User: The target is a carboxypeptidase from the Stenotrophomonas maltophilia group.

Target sequence: MQRAQAGLKPLFANPQEAERAAGQLAYESKVSGMRQIDHVVARPDGTGLFAVQGELGDPAAQRTYVDRQQAVSHSVEASSRQSEALDSQFNQRAQEQQQEQVRNRGL

Starting minibinder: SEEEDEAFGLMLAKAIFNRDESEFEKLKEWLERKFREMEEEEEEEDEESRRRRRELMERYRNFRILLKLTFRDKAR

The predicted pose of the binder on its target:
Amino acid sequence: MQRAQAGLKPLFANPQEAERAAGQLAYESKVSGMRQIDHVVARPDGTGLFAVQGELGDPAAQRTYVDRQQAVSHSVEASSRQSEALDSQFNQRAQEQQQEQVRNRGL
Amino acid sequence: SEEEDEAFGLMLAKAIFNRDESEFEKLKEWLERKFREMEEEEEEEDEESRRRRRELMERYRNFRILLKLTFRDKAR
């Protein structure tokens, strides 16, 4: 009954919103440092989405949340551009970590 | 349906992040089935069918953008 009490709209008004939300959820999951998405669930009140790495019932599972209104306000193309920019940053950081690992080993 | 559209979006988010090519293929087949169903309805050529066709074409466009940016060499 909490969804009815909250008075919230269905999660998506149309299919394009679901696709836009998918793009933003993937981007925010990268920002959060997730390595994979095992589950995607809607918040019970319909205000947003969770991406979950791990089991749904596991309190230690890593979760990323996006607000529905924010997520649908970004075009699919914009979200994809954000994800590409973040991938470039992570690749640069990974290369720096690799160099540091080699230095620490004394190889 | 609204439930199918919501499920499609959630599965798409998962497929994008995981770079799961087989999951993208399942989603592509689902969209292509919807296109075939819509083409059968468009034989009537009413305004509602045209609106739904444009909506489905936009969904396919978004899907292709996401596929292309996820799998640069495998986008089709």
């Amino acid at each position: 009954m909490q969804r009815a009490q909250a008075g919230l709209k269905p999660l998506f008004a149309n299919p394009q919103e679901a696709e836009r939300a998918a793009g933003q959820l993937a981007y925010e999951s990268k920002v959060s440092g997730m390595r994979q998405i095992d589950h995607v669930v809607a918040r019970p009140d319909g205000t947003g989405l969770f991406a979950v790495q791990g089991e749904l019932g596991d309190p230690a599972a890593q979760r990323t949340y996006v607000d529905r209104q924010q997520a649908v306000s970004h075009s699919v193309e914009a979200s994809s551009r954000q994800s590409e920019a973040l991938d470039s940053q992570f690749n640069q950081r990974a290369q720096e970590q690799q160099q540091e690992q080699v230095r620490n080993r004394g190889l | 349906s609204e439930e199918e559209d919501e499920a499609f979006g959630l599965m798409l988010a998962k497929a994008i992040f995981n770079r799961d090519e087989s999951e993208f293929e399942k989603l592509k087949e689902w969209l292509e089935r919807k296109f075939r169903e819509m083409e059968e309805e468009e034989e009537e050529e009413d305004e509602e069918s045209r609106r739904r066709r444009r909506e489905l074409m936009e969904r396919y466009r978004n899907f292709r953008i996401l596929l292309k940016l996820t799998f640069r060499d495998k986008a089709r």

All structures and effects here are computed, not measured, and each outcome comes from comparing predicted interfaces.

Can I order L10→V/F17→Y without worrying about losing binding? In the binder's first helix, L10 touches target V40 and L49, and F17 nestles among target A26, S29, K30 and M34 through I37.

Advisor: No, predicted binding drops. The mutant has no reliable placement on the target, so its contacts are unknown. Valine shortens a hydrophobic side chain and tyrosine adds a hydroxyl in close quarters; either could be responsible.

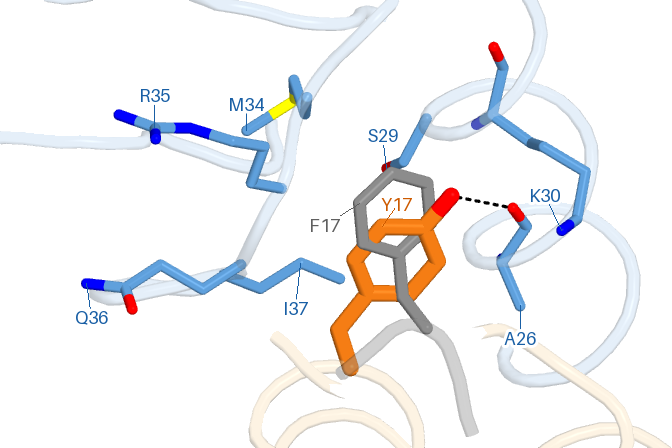
F17→Y beside target A26, S29, K30 and M34 through I37, with the old side chain gray, the new one orange and target residues blue. Throughout, dashed lines are the polar contacts of just the one model drawn; only those that persist from model to model count as bonds in the text.

User: Would L12→Q/R59→E strengthen the grip? Binder L12 rests on target A22, while R59, in the third helix, touches target P15 and forms a salt bridge with E19.

Advisor: No, the predicted grip weakens, and the docking becomes uncertain. Glutamate would put a negative charge beside target E19, and glutamine makes a hydrophobic contact polar. Both are plausible costs.

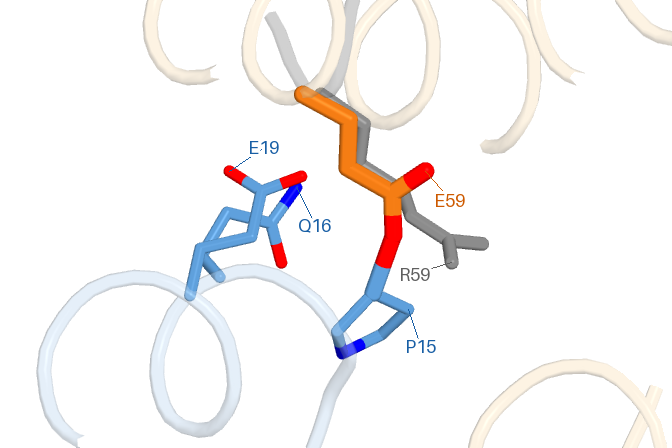
R59→E with target P15, Q16 and E19.

User: True or false: L66→G/L69→I would cost some binding. These third-helix leucines lie against target V76 and S80, respectively.

Advisor: True, binding is predicted to fall, with no dependable bound arrangement. Glycine removes the side chain facing target V76 and may loosen the helix, though isoleucine's different shape could also contribute.

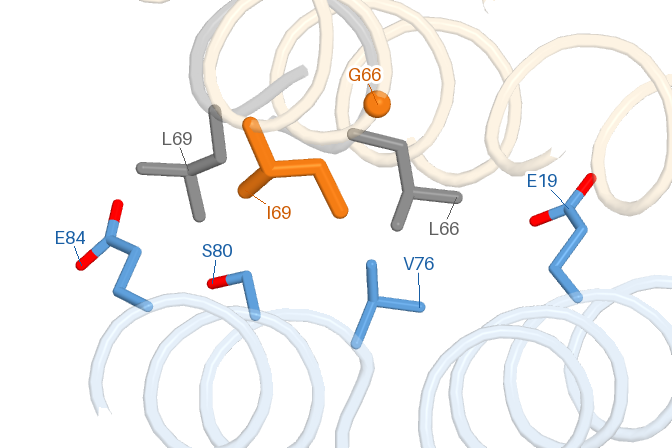
L66→G/L69→I with target E19, V76, S80 and E84.

User: What's the binding outcome of K14→E/F17→L? Binder K14 touches target I37 and D38 and hydrogen-bonds to the D38 backbone, next to the pocket holding binder F17.

Advisor: A predicted reduction, leaving the binder's position unresolved. Glutamate may be repelled by target D38, and leucine may fill the pocket less fully than phenylalanine.

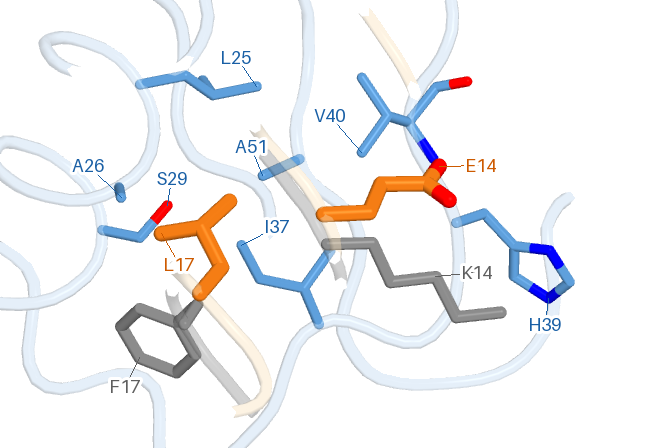
K14→E/F17→L overlaid on the earlier design's pose, near target A26, S29, I37, H39 and V40.

User: What's F8→M/I65→L likely to do to binding? Binder F8 lies against target E19, and I65 against target V76 and E77.

Advisor: Likely diminish it, and the prediction finds no convincing fit. Both replacements remain hydrophobic, which suggests that shape matters at one or both positions.

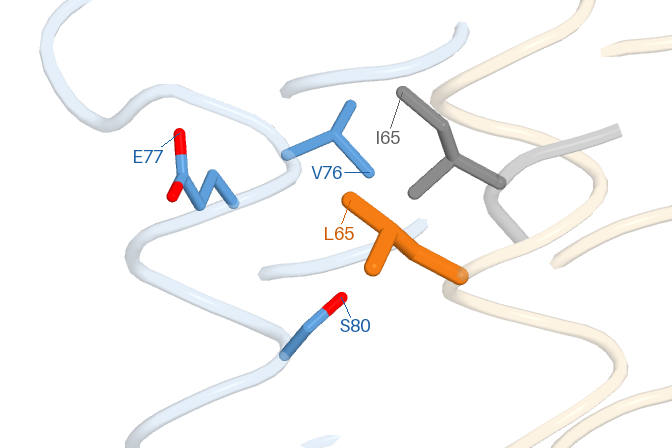
I65→L with target V76, E77 and S80.

User: Is E6→Q/F17→R better, worse or the same as the best design so far? Binder E6 touches target L11, and F17 occupies the pocket between target A26 and I37.

Advisor: About the same in the prediction, so the starting design stays. Binder Q6 only grazes target P10, L11 and F12. Binder R17 touches target A26, K30, Q36 and I37 and hydrogen-bonds to the M34 backbone, while binder N18 stops resting against I37. Arginine's long stem and new bond may offset its nearness to the positive K30.

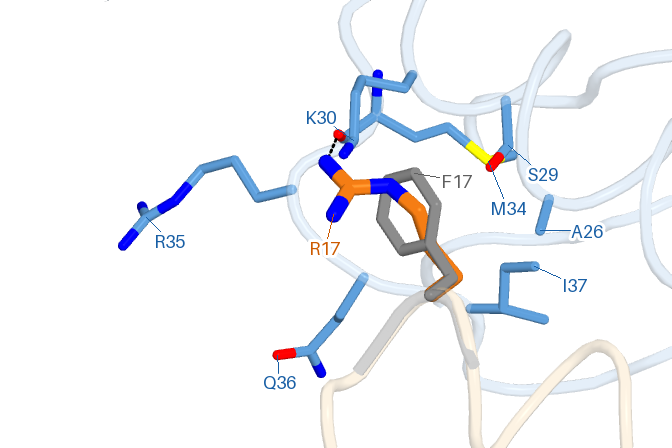
F17→R with target A26, S29, K30 and M34 through I37.

User: Can I order I16→F/E55→N without losing binding? Binder I16 touches target A26, and E55 touches target P15.

Advisor: Yes, predicted binding holds steady, though neither mutation is kept. Binder F16 reaches target S83 as well as A26, and N55 hydrogen-bonds to target Q16 instead of touching P15. Binder L69 gains target E84, while N18 no longer leans on target I37. There seems to be room for a ring at 16, but these exchanges bring no net gain.

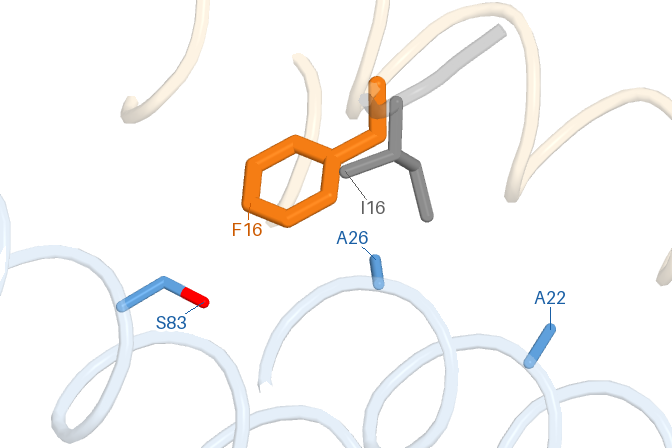
I16→F with target A22, A26 and S83.

User: Would D5→N/I16→D tighten the grip? Binder D5 sits against target P15, and I16 against target A26.

Advisor: No, the modelled grip weakens, and no trustworthy pose emerges. A charged aspartate seems a poor partner for the methyl group of A26, where isoleucine and phenylalanine both fit. An effect of D5→N can't be excluded.

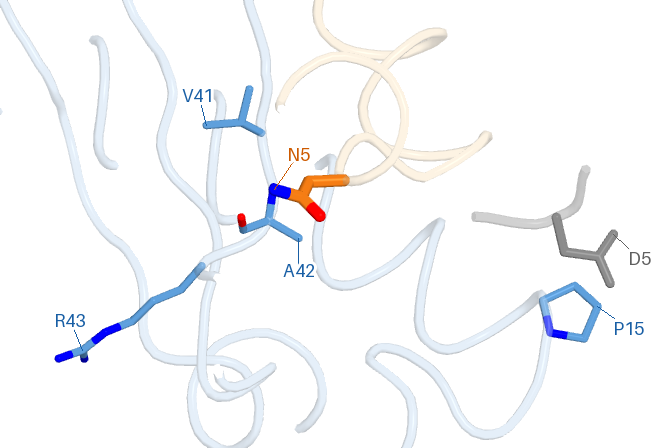
D5→N overlaid on the earlier design's pose, near target P15, V41, A42 and R43.

User: True or false: E42→V/L66→V would cost some binding. Binder E42 is in a loop with no lasting target contact, and L66 touches target V76.

Advisor: False; predicted binding improves, making this the best design so far. Binder V42 still has no stable contact, and V66 keeps target V76. Binder R59 gains target Q16, while E6, K14 and N18 stop resting against target L11, D38 and I37, respectively. The smaller valine may let the helix settle differently, but the contacts don't clearly explain the gain or assign it to either mutation.

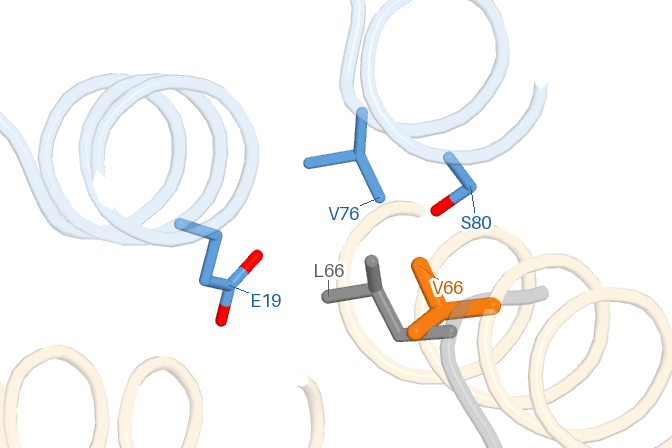
L66→V with target E19, V76 and S80.

User: What's the binding outcome of E55→Y/E58→N? In the best design so far, binder E55 touches target P15 and E58 hydrogen-bonds to target Q16.

Advisor: A large predicted reduction, with the binding arrangement left in doubt. Tyrosine may crowd P15, or the shorter asparagine may fail to reach Q16.

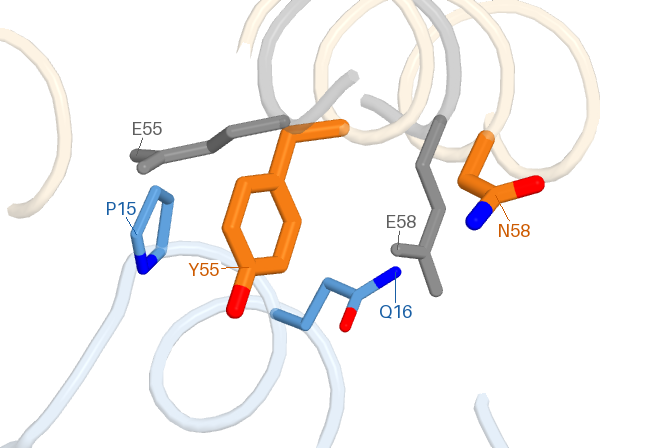
E55→Y/E58→N with target P15 and Q16.

User: What's F17→N/V66→N likely to do? Binder F17 fills its pocket by target A26 and I37, and V66 meets target V76.

Advisor: Likely diminish binding sharply; the prediction gives no settled pose. Two hydrophobic contacts become small and polar at once. Asparagine lacks the reach that presumably lets arginine serve at 17, and its amide is a poor match for target V76.

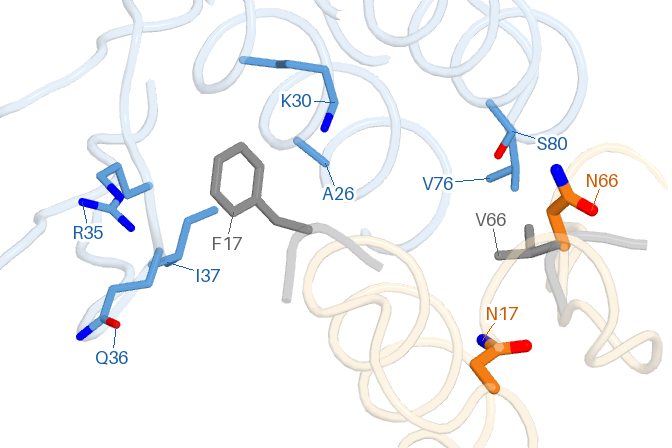
F17→N/V66→N overlaid on the earlier design's pose, near target A26, K30, I37, V76 and S80.

User: Is N18→F/R59→Q better, worse or the same as the best design so far? Binder N18 touches target Q36 and hydrogen-bonds to the I37 backbone. Binder R59 touches target P15 and Q16 and pairs with E19.

Advisor: Far worse in the prediction, with no credible docking. Phenylalanine's side chain cannot make that hydrogen bond, and glutamine cannot make the salt bridge. Both mutants that remove R59 fare badly, hinting that its charge matters, although each carries a second mutation.

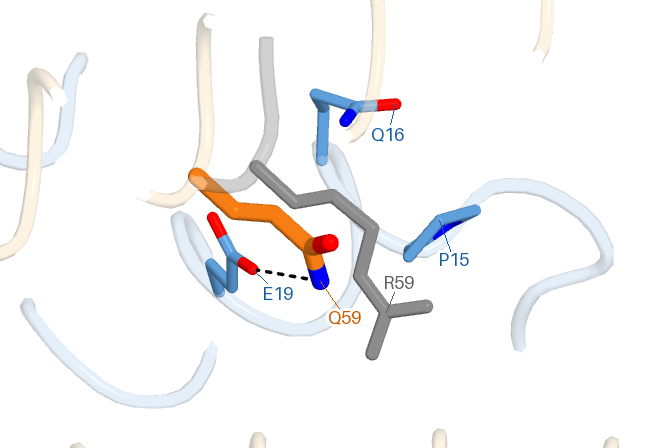
R59→Q with target P15, Q16 and E19.

User: Can I order L10→I/R19→K without worrying about binding? Binder L10 now touches target V40, and R19, in the loop after the first helix, has no consistent partner.

Advisor: Yes, binding is predicted to improve, and both mutations carry forward. Binder I10 keeps target V40, and K19 forms a salt bridge with target D87. Binder E6 regains target L11, while R59 loses Q16. The new charge pair is a plausible cause, though isoleucine's fit may also help.

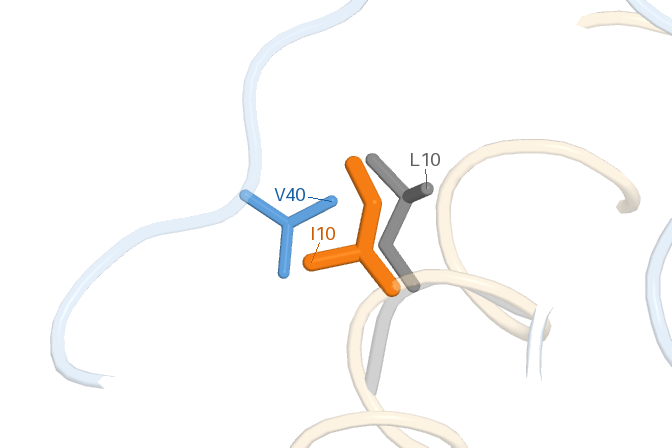
L10→I with target V40.

User: Would G9→P/D73→S strengthen the grip? Binder G9 only brushes target A18 and A22, and D73, in the tail loop, lies near target E84 and D87.

Advisor: Yes, the predicted grip strengthens, giving a new best design so far. Binder P9 rests on target L8 and A18, and S73 touches and hydrogen-bonds to target D87. Binder I10, R59 and A75 gain target L8, Q16 and D87, respectively, while D5 and E6 lose target P15 and L11. Serine probably relieves repulsion between acids and proline adds nonpolar surface, but their shares can't be separated.

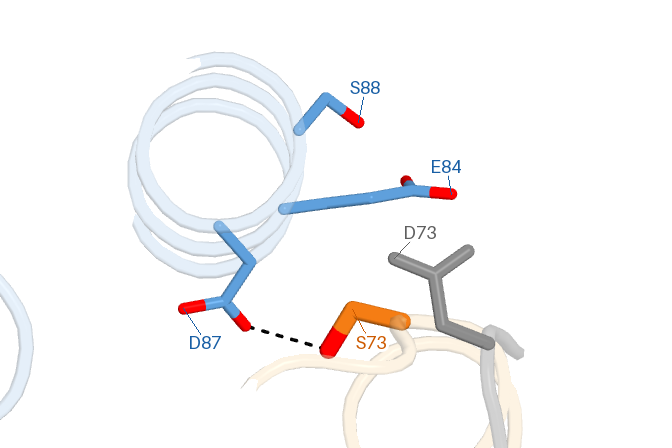
D73→S with target E84, D87 and S88.

User: True or false: I10→F/R76→L would cost some binding. Binder I10 touches target L8 and V40, and the terminal R76 just skims target F90.

Advisor: True, much of the predicted binding is lost. Binder F10 touches target V40 and L49, and K14 gains V40, but both F10 and P9 lose target L8. Binder L76 has no lasting contact. The bulky ring may disturb the fit around L8, or removing a positive charge near the target's acidic helix may hurt.

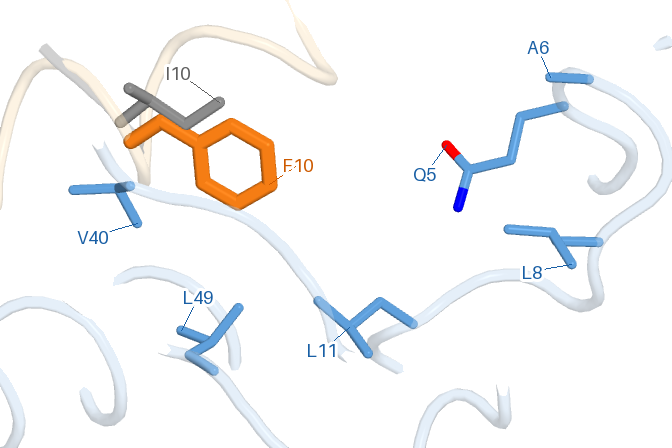
I10→F with target Q5, A6, L8, L11, V40 and L49.

User: What's the binding outcome of L27→G/K28→A? Both sit in the binder's second helix, without regular target contact.

Advisor: A large predicted reduction. Neither new residue engages the target, yet binder S73 and A75 lose their hold on target D87, while E6 gains a hydrogen bond to the target K9 backbone. The effect is presumably indirect: glycine may destabilize the helix that supports the binding face.

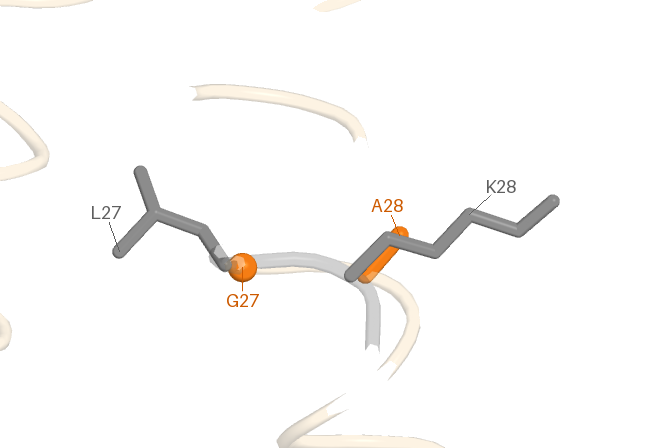
L27→G/K28→A, with no target residue close enough to draw.

User: What's M11→L/E23→L likely to do? These sit in the binder's first and second helices, and neither has a steady target partner.

Advisor: Likely nothing much, by the prediction, so neither is kept. The leucines make no persistent target contact and presumably suit their helices. Binder S73 loses its hydrogen bond to target D87, which suggests that this bond is not essential.

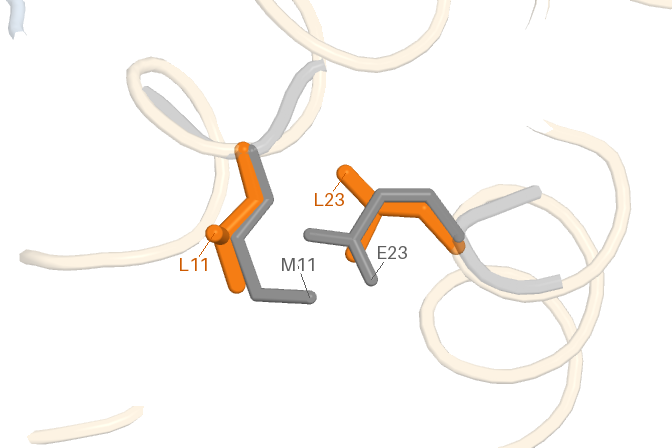
M11→L/E23→L, with no target residue near enough to show.

User: Is K28→A/E45→G better, worse or the same as the best design so far? Neither binder K28 nor E45, in a loop, holds a target contact.

Advisor: About the same in predicted binding, so it isn't adopted. Both positions stay out of the interface, although binder S73 and A75 stop resting against target D87. Since K28→A is tolerated here, L27→G is the likelier cause of the earlier drop, perhaps through the binder's fold.

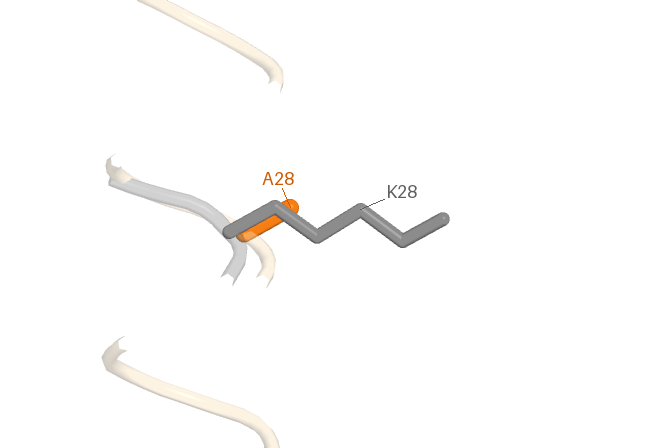
K28→A, with no target residue within drawing range.

User: Which design comes out best overall, and what does this target want?

Advisor: The best carries G9→P/L10→I/R19→K/E42→V/L66→V/D73→S. Its predicted binding is far better than the starting design's, and its modelled interface is confident.

Final sequence: SEEEDEAFPIMLAKAIFNKDESEFEKLKEWLERKFREMEEEVEEEDEESRRRRRELMERYRNFRIVLKLTFRSKAR

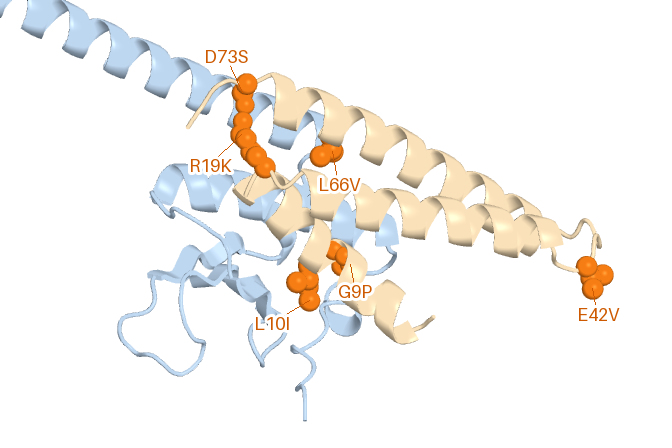
The whole final complex, with the target pale blue, the binder pale orange and side chains that differ from the start as orange spheres.

The predictions favor a largely hydrophobic first helix: binder F8 against target E19, P9 and I10 around target L8, A18 and V40, and L12, A13 and I16 along target A22 and A26. Binder F17 fills the pocket between target A26 and I37, where arginine is also tolerated. Beside it, binder K14 and N18 hydrogen-bond to the backbone of target D38 and I37.

On the third helix, they favor a positive R59 opposite target E19, and aliphatic I65, V66 and L69 along target V76 through R81. The acidic patch at target E84 and D87 suits positive or small neutral partners, here binder K19, R72 and S73.

The predictions argue against acids facing target E19, D38 or D87, short polar residues at binder 16, 17 or 66, a bulky ring at 10, and glycine at 27 or 66. Since every mutation is tested in a pair, these individual preferences remain inferences.